# Side-chain replacements in a minibinder against a Burkholderiales acyltransferase

The surface covered by the binder lay mainly along one helix of a phospholipid/glycerol acyltransferase domain-containing protein from Burkholderiales. It ran from a leucine and an arginine, past two histidines and a glycine, to a patch of phenylalanine, tryptophan and isoleucine. A 63-residue minibinder laid two helices against it.

Target sequence: MQHVYAYPPTMLLKYLRLIHAFGHAFWILWIKFPKLSKERKLQAIKDWSQKTLNIIGIQVVHEAIPPPTENINIPRLLVANHVSWVDALIIQTIQPSIFIAKSEVRSWPIVGSIAKACGVVFVDRGSPSSARRMVDDVSSALHHGYCVAGFPEGTSSEGHVVSLFHANLFEAAINHNIQVQPLAIRYTNPQTGALCLKAAFIGDIGFVQSLHQVMASSGIHAKVHVGTTLSPEGHSRRTLAHLSHKSVSSQLELLSA

Starting binder: RRRRRRDDERIRLLLELLRVAAMFFAVAARAFYTGDDEAREMAEKLFERFEELFYRFLEEFER

Predicted structure:
């Protein structure tokens, strides 16, 4: 079995399914969310994220023996290396979380509306008051029983190595004794197992161009490793960031083998 | 001639699907940002029509 959708009609069907998924997202977020319980909201986000990954041709592959189920119901700060906008969808299929994003995303048509409705925490880079507000908003989300997810590298990369982690995000974990759960994500070609750059959201590529590139591929594996949680107890935000970075880097090396 | 009628039907369904999707987006946004209950009811009806058209198009596409 080769390419089921190798020609233009296949791409048309993919785009139509994506339009349907976006319509479904706005129906959930704008019409149903006000009446859903927290658990139903999180499940809807997870289901929608999985549907979207299927449509765009990304298969999530877990490379570790599933971690123990302890703490899966406890609010955590999830941190991962950052390669693509797809990273957020992947994490949402693992543990639906409130994401931290650059404030510019708030003004994006469609995407900004979805992010706002999902409770995304927006941050301005280089603003001390924005950083303090971000910590407060993250703390509030954790207090209300949500997991929070972020990409402490601050920008995306090709996924070969993990850049240094900014410490600001970890302050919320310190202040509220919240476990940090490191994750690693690596995109690979299903046929060869080699690093796949088609999902990488780097340089001058726009979102629409990146989306088309991903959908036009013959499929991409997103290999994921979910690390053991790290306790903030006894650590500064800088030390916790270092330990988290070390964990994600080690996990990425395992995904590369 | 029959092939041309099938292609015309597929195009007609696609155009209607896109039209209803656009209407749904506009009305659902109004319902959300203004709290208008009438807009909310209309958005739900448009979403049902959107779902119906989407699946009808999939069936027609696969024939």
């Amino acid at each position: 079995m080769q390419h089921v959708y190798a020609y233009p009609p296949t791409m048309l069907l993919k785009y139509l399914r994506l339009i349907h998924a976006f319509g479904h997202a706005f129906w959930i977020l704008w019409i149903k969310f006000p009446k859903l319980s927290k658990e139903r909201k999180l499940q809807a986000i997870k289901d929608w994220s999985q549907k979207t990954l299927n449509i765009i041709g990304i298969q999530v592959v877990h490379e570790a023996i599933p971690p123990p189920t302890e703490n899966i119901n406890i609010p955590r700060l999830l941190v991962a290396n950052h390669v693509s906008w797809v990273d957020a969808l992947i994490i949402q299929t693992i543990q639906p979380s409130i994401f931290i994003a650059k404030s510019e995303v708030r003004s994006w048509p469609i995407v900004g509306s979805i992010a706002k409705a999902c409770g995304v925490v927006f941050v301005d880079r280089g603003s001390p008051s924005s950083a303090r507000r971000m910590v407060d908003d993250v703390s509030s989300a954790l207090h209300h029983g949500y997991c929070v997810a972020g990409f402490p590298e601050g920008t995306s990369s090709e996924g070969h190595v993990v850049s240094l982690f900014h410490a600001n995000l970890f302050e919320a974990a310190i202040n509220h004794n919240i476990q940090v759960q490191p994750l690693a994500i690596r995109y690979t070609n299903p046929q060869t197992g080699a690093l796949c750059l088609k999902a990488a959201f780097i340089g001058d590529i726009g979102f629409v161009q990146s989306l088309h590139q991903v959908m036009a591929s013959s499929g991409i594996h997103a290999k994921v490793h979910v690390g053991t949680t790290l306790s903030p107890e006894g650590h500064s935000r800088r030390t916790l960031a270092h330990l988290s970075h070390k964990s994600v880097s080690s996990q990425l090396e395992l995904l590369s083998a | 001639r029959r092939r041309r009628r099938r292609d015309d039907e597929r195009i007609r369904l696609l155009l209607e699907l896109l039209r209803v999707a656009a209407m749904f987006f506009a009305v659902a946004a109004r319902a959300f940002y203004t709290g208008d209950d009438e807009a909310r009811e209309m958005a739900e009806k448009l979403f049902e029509r959107f779902e119906e058209l989407f699946y009808r198009f999939l069936e027609e596409f696969e024939r």

Each trial was compared with the baseline, the best design up to that point. The structures and binding effects, however plausible, were all computed rather than measured.

## Trial 1: F32H

Phe32, on the binder's first helix, rested against target Trp30. The model suggested that F32H left affinity higher than before, and the replacement was kept. His32 met the same tryptophan, so the contacts did not explain the advantage of the smaller, more polar ring.

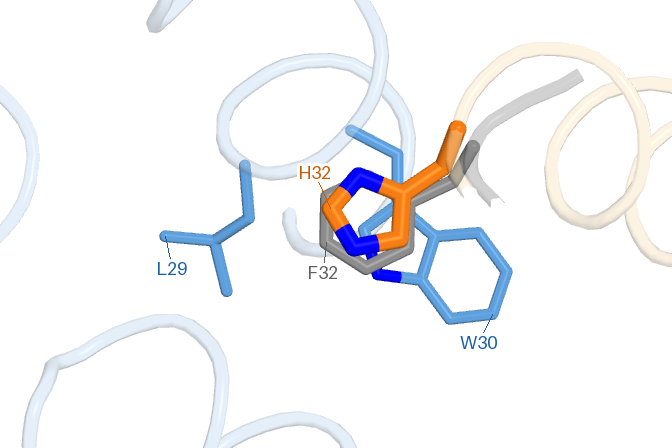
F32H near target Leu29 and Trp30, with the old side chain gray, the new one orange and target residues blue. Only one of the repeated predictions is pictured each time, with dashes for its possible hydrogen bonds; the description keeps to bonds found in a majority of the models.

## Trial 2: F25Y

Binder Phe25, also on the first helix, touched target Phe26 and Trp30. F25Y made predicted binding stronger and joined the baseline. Tyr25 retained both partners and reached target Ile110, suggesting that the longer side chain covered this hydrophobic patch more fully.

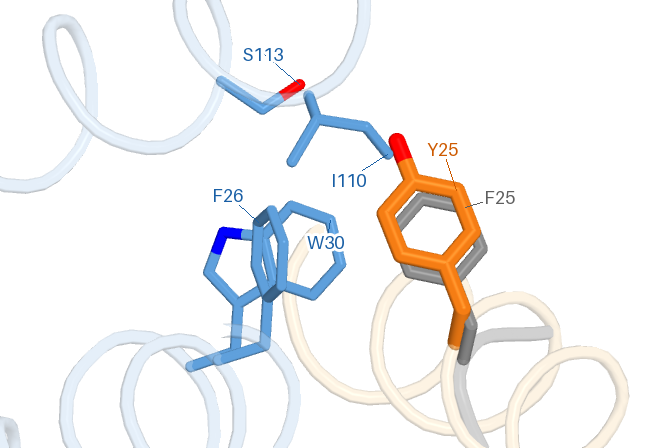
F25Y with target Phe26, Trp30, Ile110 and Ser113.

## Trial 3: E44D

Glu44, on the binder's second helix, lay against target Ile31. Carrying E44D, the binder was essentially unchanged in computed binding, and the baseline stood. The shorter Asp44 gave up Ile31 for a hydrogen bond to target Trp27, perhaps an even exchange. Contact with target Gly23 also passed from binder Phe50 to Phe47.

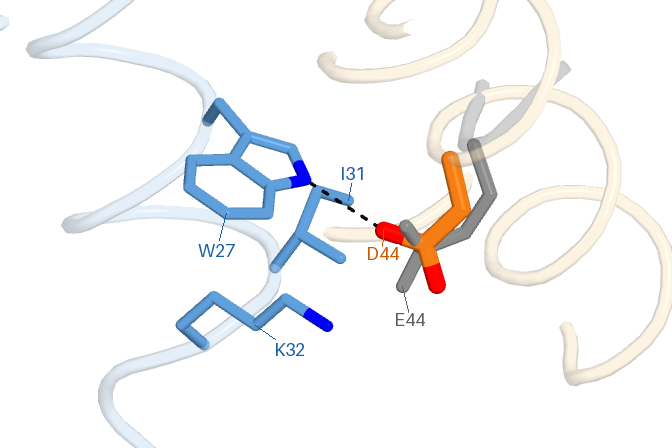
E44D with target Trp27, Ile31 and Lys32.

## Trial 4: Y25F, A28I, A29F and F50Y

Binder Tyr25 touched target Phe26, Trp30 and Ile110, while binder Ala28 and Ala29 met target Ile31 and Trp30, respectively. Binder Phe50 covered target Ile19, His20 and Gly23. With Y25F, A28I, A29F and F50Y, the modelled hold on the target loosened, and the set was dropped.

The binder shifted. Its Phe25, Ile28 and Phe29 gathered around target Phe26, and its Tyr50 hydrogen-bonded to the backbone of target Leu16, but its Phe24 lost target Phe26 and Trp27. The added bulk may have displaced useful packing, although no single replacement could be blamed.

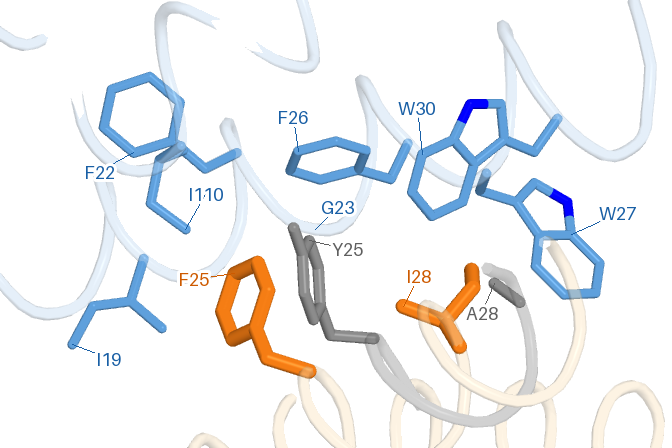
Y25F and A28I with target residues including Phe22, Phe26, Trp27 and Trp30.

## Trial 5: F50Y

F50Y alone added a hydroxyl to the binder ring covering target Ile19, His20 and Gly23. Its effect was to reduce predicted binding, so Phe50 stayed. Tyr50 hydrogen-bonded to the backbone of target Ile19 and His20 but remained packed only against His20. The new bonds probably did not repay the cost of burying a polar group.

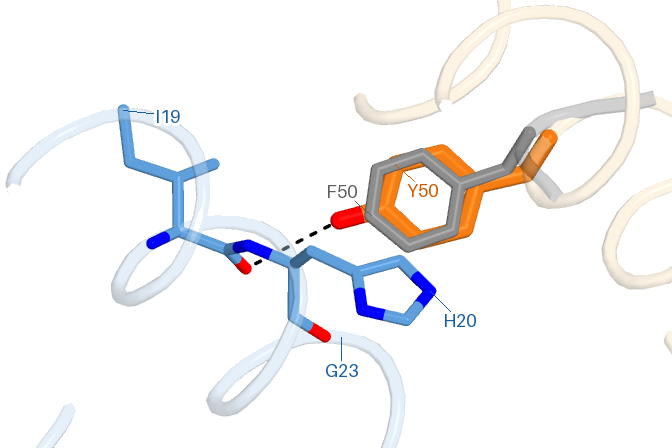
F50Y with target Ile19, His20 and Gly23.

## Trial 6: F54D

Binder Phe54 spanned target Leu16, Arg17 and His20. The F54D variant was predicted to bind far more loosely than the baseline and was discarded. Asp54 reached only His20. A short, charged side chain presumably could not replace a broad ring against the leucine and the arginine's carbon chain.

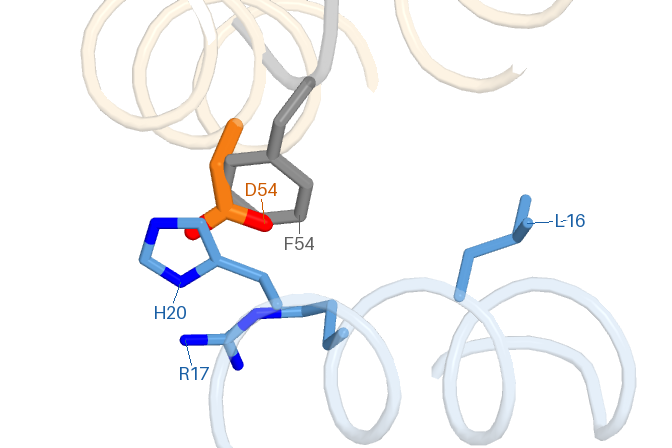
F54D with target Leu16, Arg17 and His20.

## Trial 7: A29V, R40A, F50M and E51D

Binder Ala29 touched target Trp30, and binder Arg40 touched target Ile31. The binder's Phe50 and Glu51 both met target His20, the latter with a hydrogen bond. The model suggested that A29V, R40A, F50M and E51D together left affinity far lower, and none was adopted. The variant could not be placed reliably on the target, leaving the cause unresolved.

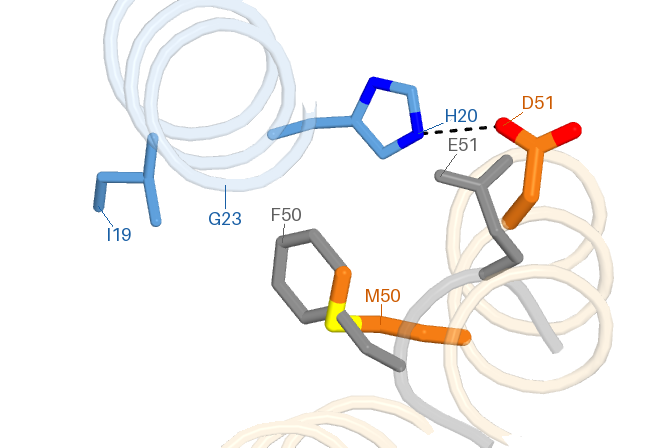
F50M and E51D with target Ile19, His20 and Gly23.

## Trial 8: L14Y, A21G, F50L and Y55F

Binder Leu14, Ala21 and Tyr55 only grazed target Leu16, Ile19 and His20, respectively, whereas binder Phe50 sat against target Ile19, His20 and Gly23. L14Y, A21G, F50L and Y55F made computed binding far weaker, and the baseline stood. Tyr14 remained marginal, and the other new residues made no lasting target contact. Loss of the Phe50 ring may have contributed, as may a helix-destabilizing glycine.

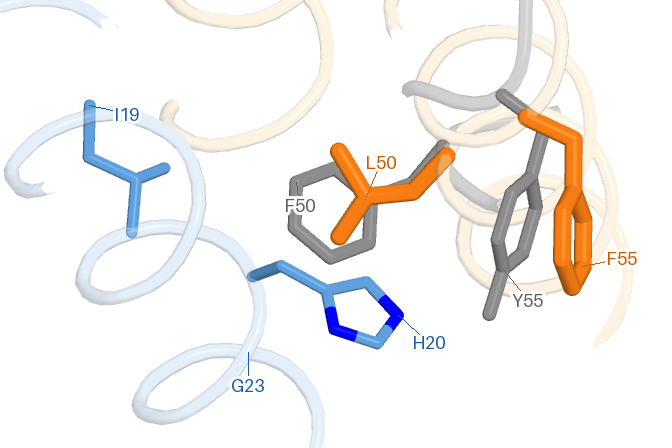
F50L and Y55F with target Ile19, His20 and Gly23.

## Trial 9: A43M

The methyl group of binder Ala43 met target Ile31. Carrying A43M, the binder was greatly impaired in predicted binding, so alanine was retained. No dependable arrangement of the complex emerged. One possibility is that methionine needed more room than the site offered.

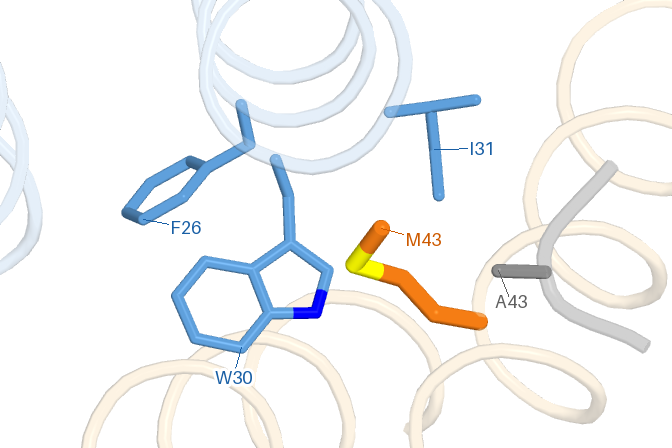
A43M with target Phe26, Trp30 and Ile31.

## Trial 10: D7Q

Asp7, near the binder's amino terminus, had no consistent target partner. With D7Q, the modelled hold was about the same, and the replacement was not kept. Gln7 also lacked a partner, which probably explained why removing the charge mattered little.

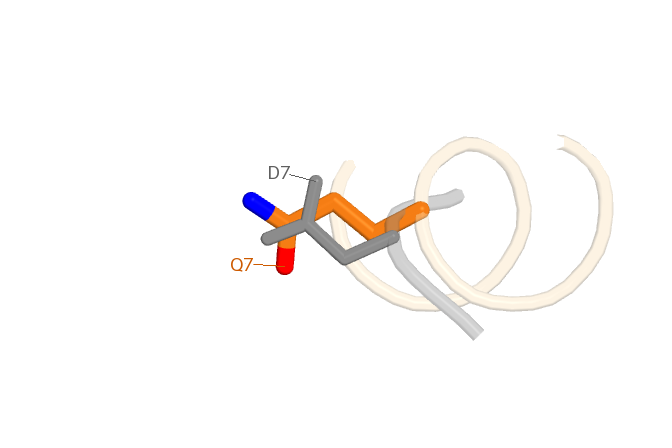
D7Q, with no target residue close enough to be drawn.

## Trial 11: A28I, E44D, E51D and L58M

Binder Ala28 and Glu44 both touched target Ile31. Binder Glu51 lay against target His20 and hydrogen-bonded to it, and binder Leu58 met target Arg17. The joint effect of A28I, E44D, E51D and L58M was to boost predicted binding, and all four entered the baseline.

Ile28 fitted among target Phe26, Trp27, Trp30 and Ile31, while Met58 extended across target Leu13, Leu16 and Arg17. Asp44 and Asp51 hydrogen-bonded to target Trp27 and His20, respectively. The binder shifted, and its Tyr25 gained hydrogen bonds to the backbone of target Ile19 and Gly23. In exchange, binder Tyr25 and Ala29 drew away from target Trp30, and binder Phe24 from target Phe26.

Broader hydrophobic packing at both ends of the site was a plausible cause, but the credit belonged to the set. E44D alone had been neutral, and A28I and E51D had each appeared in a losing combination.

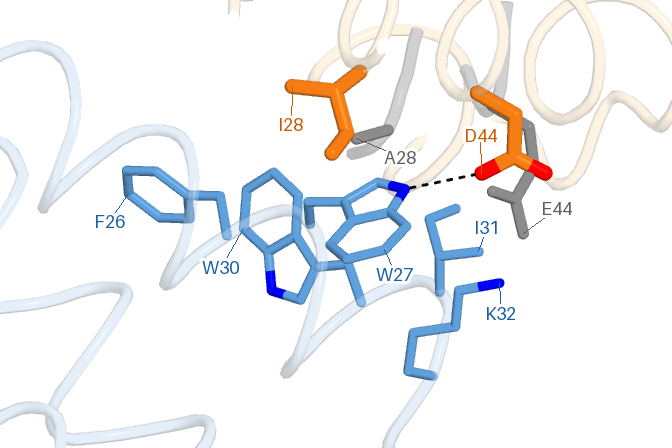
A28I and E44D with target Phe26, Trp27, Trp30, Ile31 and Lys32.

## Trial 12: D7Q

In the new baseline, binder Asp7 brushed target Tyr5. The D7Q variant was predicted to be practically indistinguishable from that baseline, and Asp7 stayed. Gln7 made no persistent contact, suggesting that the glancing one had contributed little.

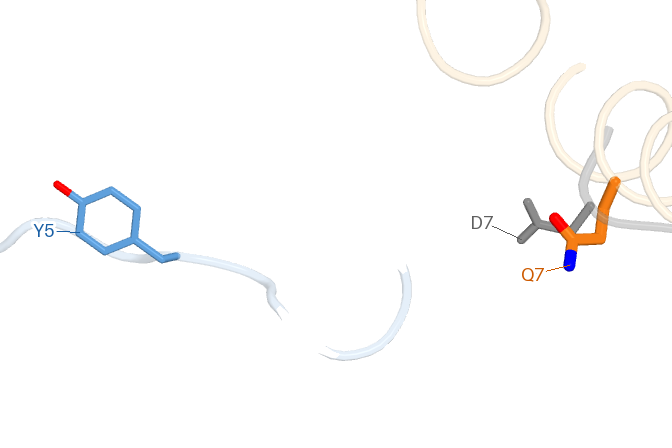
D7Q with target Tyr5.

## Trial 13: F47T

Binder Phe47 lay over target Gly23, His24 and Trp27. The model suggested that F47T left affinity far lower, and it was rejected. The variant's position on the target was uncertain, but threonine was probably too small to fill the space over the glycine and reach the neighboring rings.

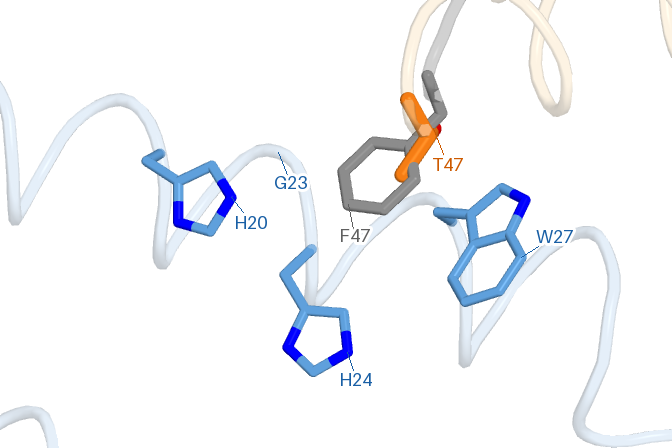
F47T laid onto the earlier design's pose, with target His20, Gly23, His24 and Trp27.

## Trial 14: A29L, H32W, F47I and F50Q

Target Trp30 touched binder His32 and, faintly, binder Ala29. The binder's Phe47 and Phe50 together covered target Ile19, His20, Gly23, His24 and Trp27. A29L, H32W, F47I and F50Q made expected binding far weaker and were dropped. No trustworthy placement was found. Removing two central rings was a likely cause, though the other replacements could have contributed.

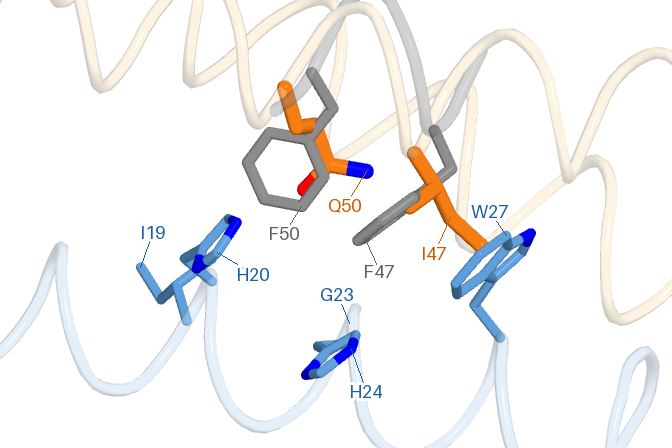
F47I and F50Q laid onto the earlier design's pose, with target Ile19, His20, Gly23, His24 and Trp27.

## Trial 15: L14V, H32L, F47Y and F50Q

Binder Leu14 and His32 met target Leu16 and Trp30, respectively, while binder Phe47 and Phe50 covered the middle of the site. Carrying L14V, H32L, F47Y and F50Q, the binder was severely impaired in computed binding, and the baseline stood.

Leu32 and Tyr47 kept their predecessors' partners. However, Val14 lost target Leu16, Gln50 only skimmed target His20, and binder Ile28 lost target Trp27, although binder Asp44 gained target Ile31. The result was consistent with a need for a nonpolar ring at position 50, without isolating it.

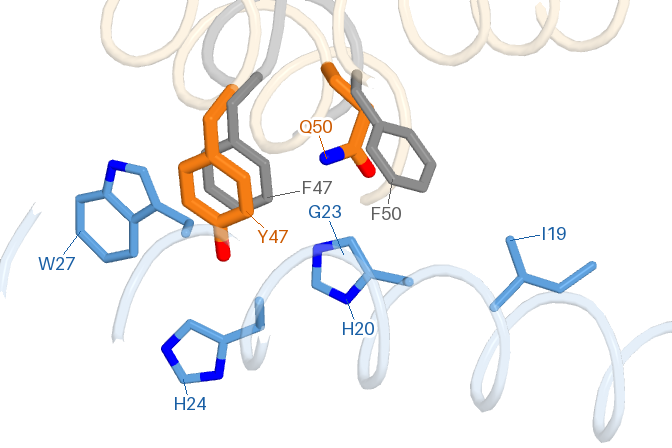
F47Y and F50Q with target Ile19, His20, Gly23, His24 and Trp27.

## Trial 16: R6K

Binder Arg6 had no stable contact with the target. With R6K, the predicted hold was essentially unchanged, and arginine was retained. Lys6 preserved the charge and likewise found no partner, so the interface probably saw little difference.

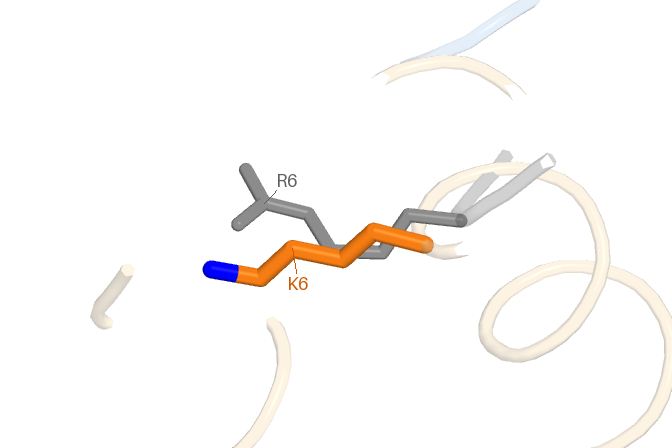
R6K, with no target residue close enough to be drawn.

## The design with F25Y, A28I, F32H, E44D, E51D and L58M

The best design came from trial 11 and included the replacements from trials 1 and 2. It was predicted to bind far better than the starting binder, through a confidently modelled interface.

Final binder: RRRRRRDDERIRLLLELLRVAAMFYAVIARAHYTGDDEAREMADKLFERFDELFYRFMEEFER

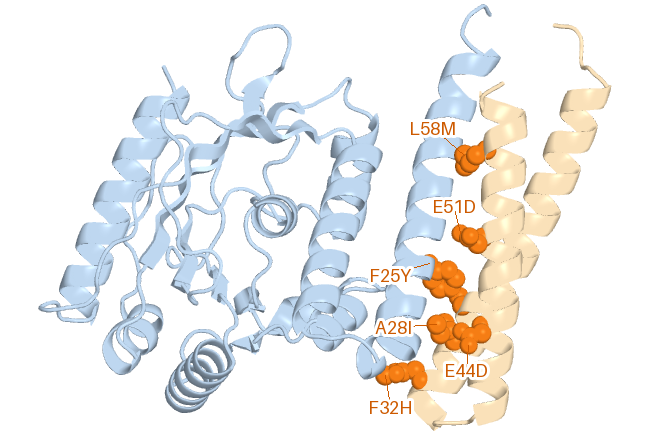
The final complex, with the target pale blue, the binder pale orange and side chains that differ from the start as orange spheres.

## What this target wants from a binder

The predictions favored phenylalanines at binder positions 47, 50 and 54, lining the target helix from Arg17 to Trp27. Every variant that altered one fared worse, even when the only change was a hydroxyl at position 50.

Around the target's aromatic patch, they favored tyrosine at binder position 25 and histidine at 32, each supported by a single replacement, alongside the unaltered Phe24. Hydrophobic Ile28 and Met58 and short, hydrogen-bonding Asp44 and Asp51 were favored in the binder as a group. Binder Glu62 formed a salt bridge with target Arg17, but its value was untested.

The replacements tried at binder positions 6 and 7 made little difference. The predictions argued against enlarging binder Ala43 to methionine and, most consistently, against trading the central phenylalanines for smaller or more polar side chains.